Substitutions in a nanobody against a VapC family toxin

The target, a bacterial VapC family toxin from a type II toxin-antitoxin system: MKGHAGDAPSRGYLLDTNVVSEARKPRPHPSVQEFLISVSDSHTYISVLTIGELRKGISKLGADPRAHDISLWVDGLIEQYADNILGVDSGIATLWGQLSADRSRPMTDTLLAATAIHHQLTFVTRNIADFRGLSIRIVNPWESIREPG

The starting binder, a 126-residue nanobody: QVQLVESGGGLVQAGDSLRLSCAASGRTLRKRAMGWFRQALGKEREFVAVIGYSGLLTYYTDSVKGRFTISRDNAKNTVYLQMNSLKPEDTAVYYCARARNRLFLFGRQESSYGYWGQGTQVTVSS

Modelled complex:
């Protein structure tokens, strides 16, 4: 993966919510699993925004029995990733403002992109199209060239 | 480098109990899920149980559910498998394993695990 800042190496990966949700499955998509095996644990990160999205999803389940089990899973994720959960600071907010100036885009998507740029991370997501037009390092782990089809 | 050493196997009678231990040497278990697998003679290695780092989340293969209990003591870098009401079909080499990635909280496939012990034999006679 080449960086947009002239070959500076990526410092790791920022995982979008859909990647984290895929890893929860008993049988994750083979290409996603291979990607997660290939990367260093100490260099994978998640955003506080992902925690929020997962909790929002749990809240939308209401009285569904699955909400309790998924909530326990999110608690475990926070505990295991504690050192690698990234917040939004003024540097990220500055980048968010710059990236938002000339195009309407969901705030969450733009904040995730700003987080990746600020920390020199490659953004990992199934939804590359949602980030079209942003100058970020981005990969879709569902589209692995080492395991076609 | 993590080295995992299983102990506690042996020859027992049907209905007996055994407690397997899996100790990490050289390094901590880190914040990773830990699993037990087993391999009977002439068969593929199969998932038995997994426990998350906090100990709150566990899963068991159906054939051991209610009879086996996985637990962990992070202060001792040790994972346990309490096996009650043993049956001849539980005869196997039991392996302890550590997950490759912190996201693999509930991996039931061998590919989710990157470090393996050498195994301990459990033999259950009728």

The site spans target helices bearing nonpolar residues (A23, L36, I37, L72, W73, L77, Y81), along with polar Q33 and Q80 and the loop residues P26 and D41. The binder meets it mainly through its CDR3 loop, supported by CDR1 and CDR2. Numbering is sequential along each chain, not by an antibody scheme.

All structures and binding effects here come from prediction rather than measurement. Each round modifies the working design, the best so far, and is compared with it.

1. Do R100A and L105I make the binder–target association less stable? No, it is predicted to become more stable, and both CDR3 substitutions are kept. Binder L105 lay against target W73 and Q80, whereas isoleucine, branching nearer the backbone, meets W73, G76 and L77. A100 largely gives up target I37, and binder K31 eases off target Q80. A better nonpolar fit at 105 may outweigh these losses, though neither substitution is tested alone.

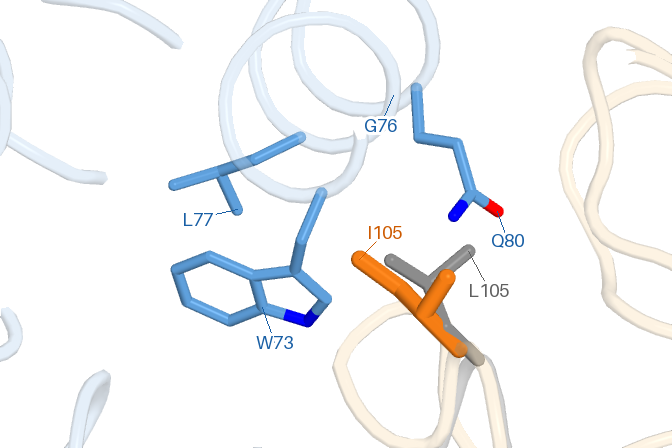
L105I, with the old side chain in gray, the new in orange, and target W73, G76, L77 and Q80 in blue. Each close-up shows one of several predicted models, with close polar atoms joined by dashes; the text goes by what most predictions agree on, which may be fewer bonds.

2. Compared with the working design, does the R32I and L103W version bind better? No, predicted binding declines. In CDR1, I32 cannot keep arginine's salt bridge to target D41. W103 reaches target T44, I46 and L77 but leaves V20, A23 and L36. The lost charge pair, the bulkier ring or both may be responsible.

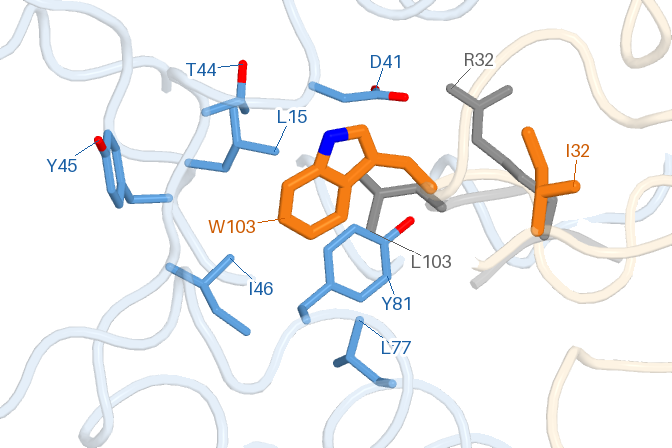
L103W and R32I, with target L15, D41, T44, I46, L77 and Y81.

3. What's the binding verdict on L57M and I105W? Indifferent: no real change is predicted, so neither is kept. In CDR2, M57 touches target L72 as leucine did. W105 holds target W73 and G76 and trades L77 for L72 and Q80, while binder Y53 loses target E79 and Q80. The gains and losses may cancel.

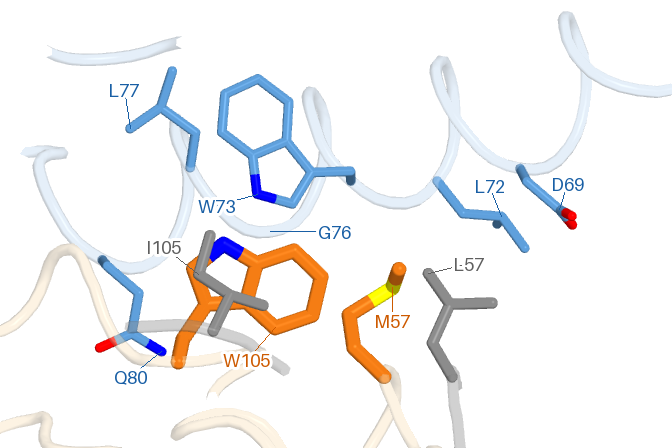
I105W and L57M, with target L72, W73, G76, L77 and Q80.

4. Do K31G, Y53W and S112Q destabilize the association? No, the modelled association becomes far more stable, and all three join the working design. Binder Y53 rested on target E79 and Q80; the larger tryptophan covers W73, G76, L77 and Q80, a mostly nonpolar surface suited to its ring. Where S112 only grazed target Q33, Q112 leans on it and hydrogen-bonds to the target P26 backbone. Binder position 31 stays marginal. The pose also shifts, bringing binder L56 onto target L72 and binder L57 onto target D69 and W73. Credit belongs to the combination.

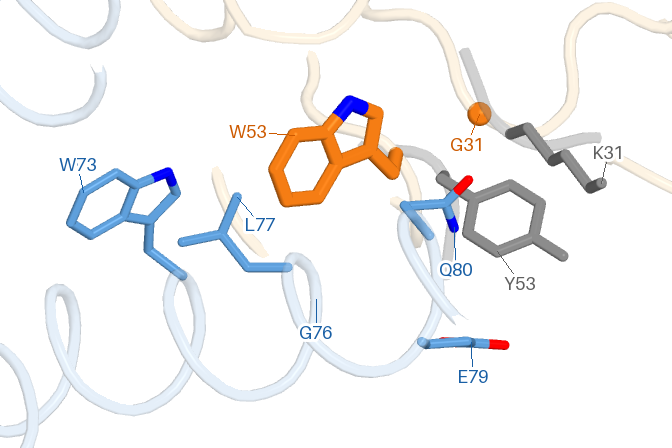
Y53W and K31G, with target W73, G76, L77, E79 and Q80.

5. Does the N101K, L103F and I105L version improve on the working design? No, predicted binding declines sharply. K101 hydrogen-bonds to the target backbone at V39 instead of L36. F103 leaves target A23 for L15, V20, I46 and L77, and L105 loses target R24. Binder R102 also lets go of target D41, suggesting that larger neighbors disturb its placement.

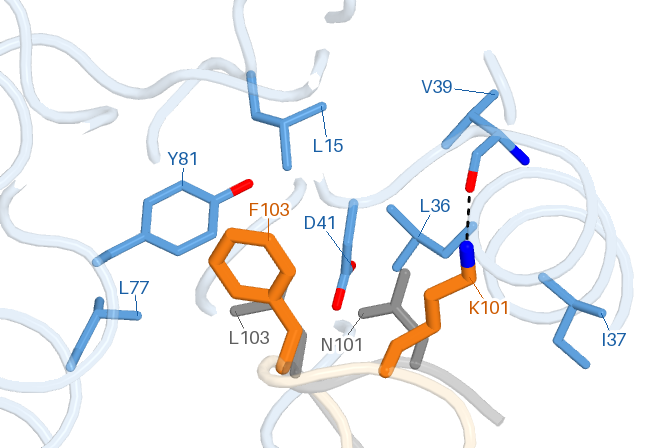
L103F and N101K, with target L15, L36, V39, D41, L77 and Y81.

6. What's the verdict on F104R and S111N? Unfavorable: much weaker predicted binding. Binder F104 nestled among target A23, Q33, L36 and I37, and S111 hydrogen-bonded to target Q33. The variant cannot be placed reliably, so its contacts are unknown. A charge in that largely nonpolar patch is a plausible cause.

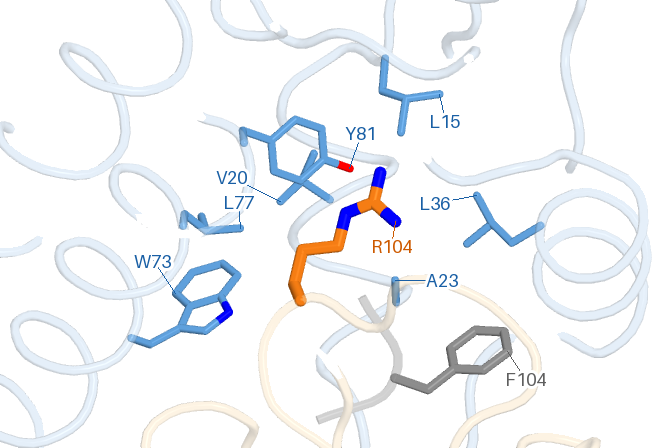
F104R laid onto the earlier design's pose, with target L15, V20, A23, L36 and Y81.

7. Do G31N and R32G make the association less stable? Yes, far less stable in the prediction. N31 gains contact with target Q80, but G32 forfeits the salt bridge to target D41, and binder W53 slips off target W73. Together with round 2, this suggests that binder R32 matters, although it is never changed alone.

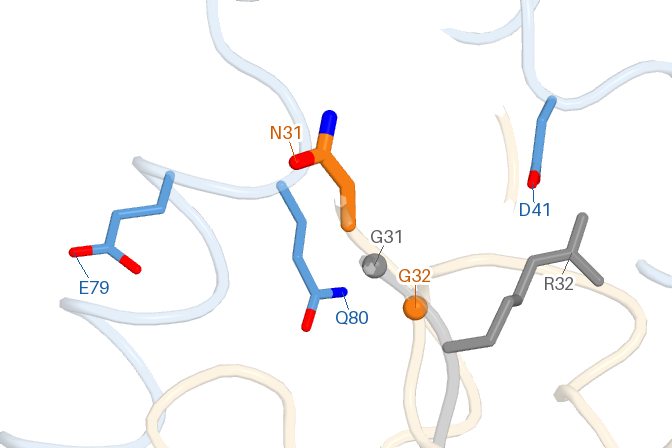
G31N and R32G, with target D41, E79 and Q80.

8. Is binding improved with R102W, L103I and I105D? No, it is predicted to fall steeply, and no dependable pose emerges. Binder R102 hydrogen-bonded to the target backbone at D41 and Q80, L103 touched target A23 and Y81, and I105 touched target R24 and W73. Tryptophan probably cannot reproduce arginine's bonds, and aspartate seems a poor partner for an aromatic surface.

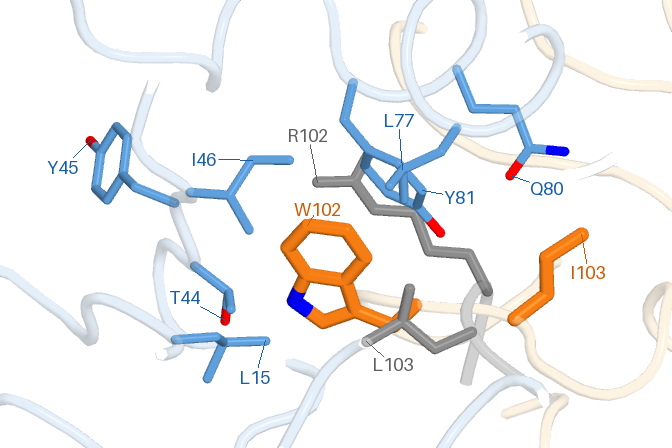
R102W and L103I, with target L15, T44, I46, L77, Q80 and Y81.

9. How do L56F, I105K and S111R fare? Unfavorably: computed binding is much weaker. F56 loses target L72 and finds no lasting partner. K105 keeps target W73 but loses R24, perhaps through charge repulsion, and R111 touches target Q33 without serine's hydrogen bond. Binder W53 also moves from target W73, G76 and L77 toward E79.

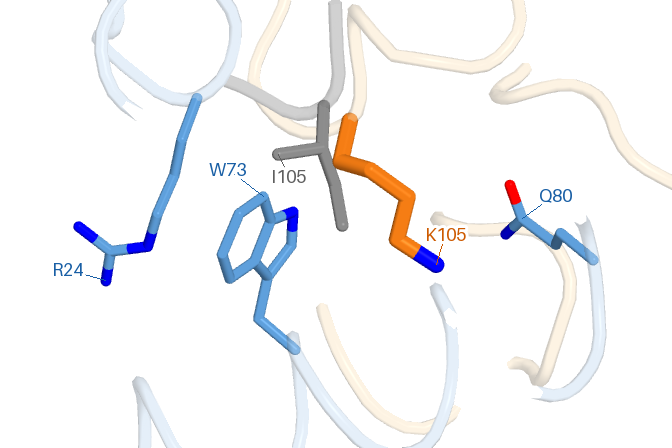
I105K, with target R24, W73 and Q80.

10. Do L57Q and R102K loosen the association? Yes, predicted stability drops greatly. Q57 replaces leucine's packing against target D69, L72 and W73 with a hydrogen bond to the D69 backbone. K102 touches target Q80 and Y81 but lacks arginine's hydrogen bonds to the target backbone. Positive charge alone may be insufficient here, since arginine's broad tip can donate bonds in ways lysine cannot.

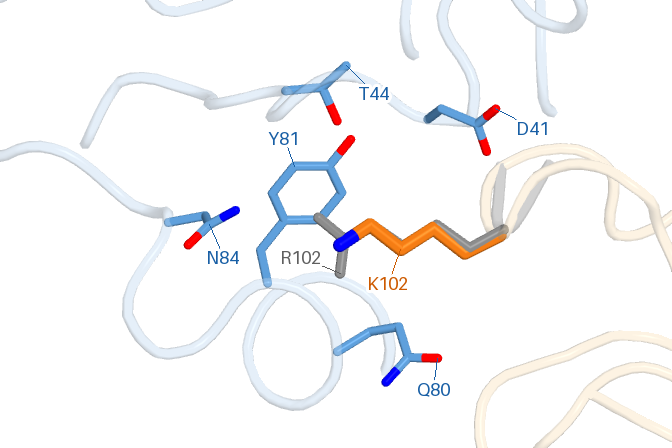
R102K, with target D41, T44, Q80, Y81 and N84.

11. Does the W53Y, R108M and Q109W version bind better than the working design? No, it is predicted to bind far worse. M108 preserves the backbone hydrogen bond with target P26, and W109 stays against target R27. Y53, however, gives up target W73, G76 and L77 and only brushes E79 and Q80. That makes the smaller ring the likeliest cause, without isolating it.

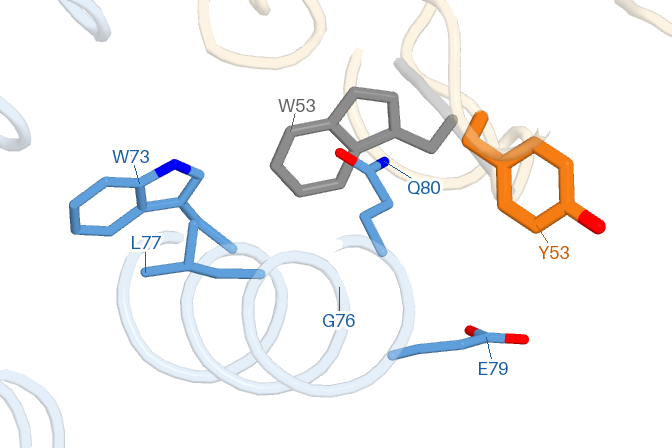
W53Y, with target W73, G76, L77, E79 and Q80.

12. What's the binding verdict on L57V and N101E? Unfavorable: much weaker binding is expected. The shorter V57 retains target L72 but misses D69 and W73. E101 loses asparagine's hydrogen bond to the target L36 backbone and puts a negative charge near target D41, which probably repels it.

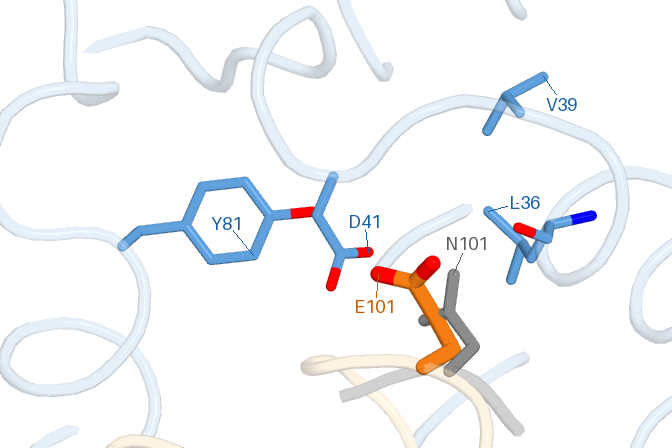
N101E, with target L36, V39, D41 and Y81.

13. Is the complex less stable with G31E, L103F and G107E? Yes, it is predicted to be far less stable. Binder G31 and G107 only skimmed target Q80 and P26, respectively, while L103 met target A23 and Y81. Replacing glycines could restrict the loops, but the new pose is too uncertain for contacts to explain the result.

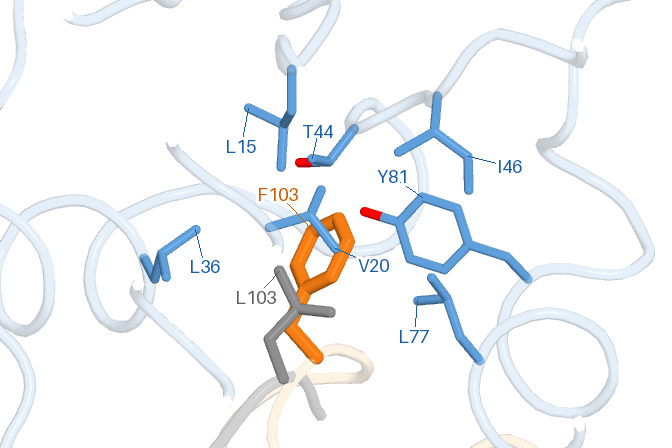
L103F, with target L15, V20, L36, I46, L77 and Y81.

14. Do R102K, L103R and F106V improve binding? No, computed binding declines severely, with no trustworthy pose. The substitutions remove the arginine that bonded to the target backbone, put a charge where leucine met target A23 and Y81, and shrink the side chain that lay against target R24. Any of these could contribute.

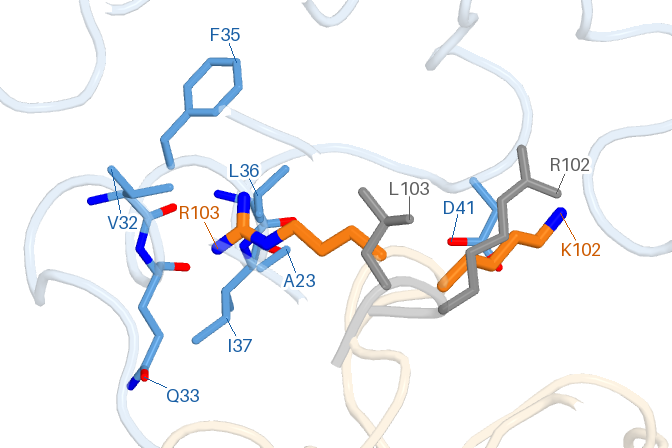
L103R and R102K laid onto the earlier design's pose, with target A23, Q33, L36, I37 and D41.

15. What's the verdict on R102M, F104L and Q109E? Unfavorable: far weaker modelled binding. M102 stays against target D41 and Y81, but its side chain cannot donate hydrogen bonds. L104 keeps only target I37 from phenylalanine's patch, and E109 scarcely reaches target R27, where glutamine rested. Binder R108 also loses its backbone bond to target P26, so the cost may be spread along CDR3.

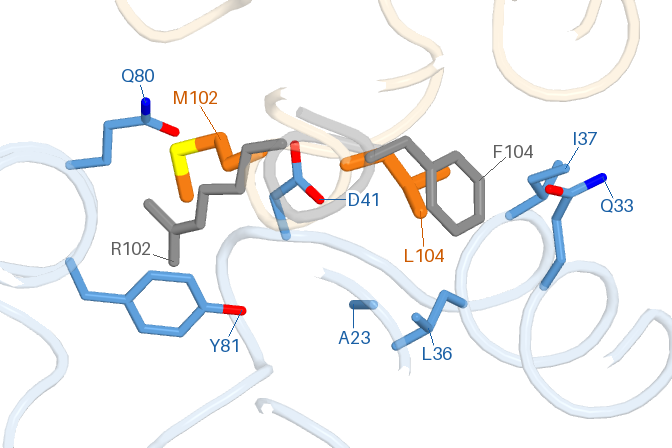
R102M and F104L, with target A23, Q33, L36, I37, D41 and Y81.

16. Do I105L and F106S make the association less stable? Yes, predicted stability is much lower. L105 keeps target W73 but loses R24, and the small S106 hardly reaches target R24 either. Binder W53 also loses target W73 and L77. These CDR3 side chains may therefore help seat CDR2 as well as cover the target themselves.

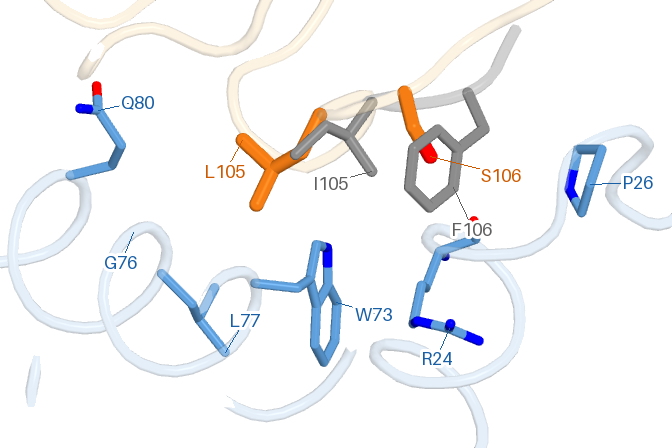
I105L and F106S, with target R24, P26, W73, G76, L77 and Q80.

The best design comes from round 4. It carries K31G, Y53W, R100A, L105I and S112Q, has a confidently modelled interface, and is predicted to bind far better than the start.

Its sequence: QVQLVESGGGLVQAGDSLRLSCAASGRTLRGRAMGWFRQALGKEREFVAVIGWSGLLTYYTDSVKGRFTISRDNAKNTVYLQMNSLKPEDTAVYYCARAANRLFIFGRQESQYGYWGQGTQVTVSS

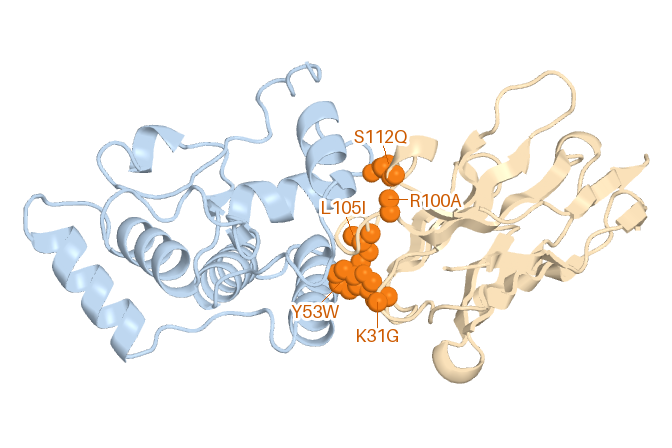
The whole final complex, with the target pale blue, the binder pale orange, and side chains that differ from the start as orange spheres.

What does this target want from a binder? The predictions favor well-fitted nonpolar side chains over its helices. In CDR2, that means W53 across target W73, G76 and L77, with L56 and L57 at target L72. In CDR3, it means L103 at target A23 and Y81, F104 at target L36 and I37, I105 at target W73 and R24, and F106 also at R24.

They also favor specific polar partners: binder R30 and R32 pairing with target E79 and D41, respectively, S111 bonding to target Q33, and N101, R102 and Q112 bonding to the target backbone. Small residues suffice at binder positions 31 and 100.

They disfavor replacing binder R32 or R102, an acid at 101, charges at 103 to 105, aromatic bulk at 103, and smaller side chains at 53, 57, 104 or 106. Because every round combines substitutions, each preference remains an inference.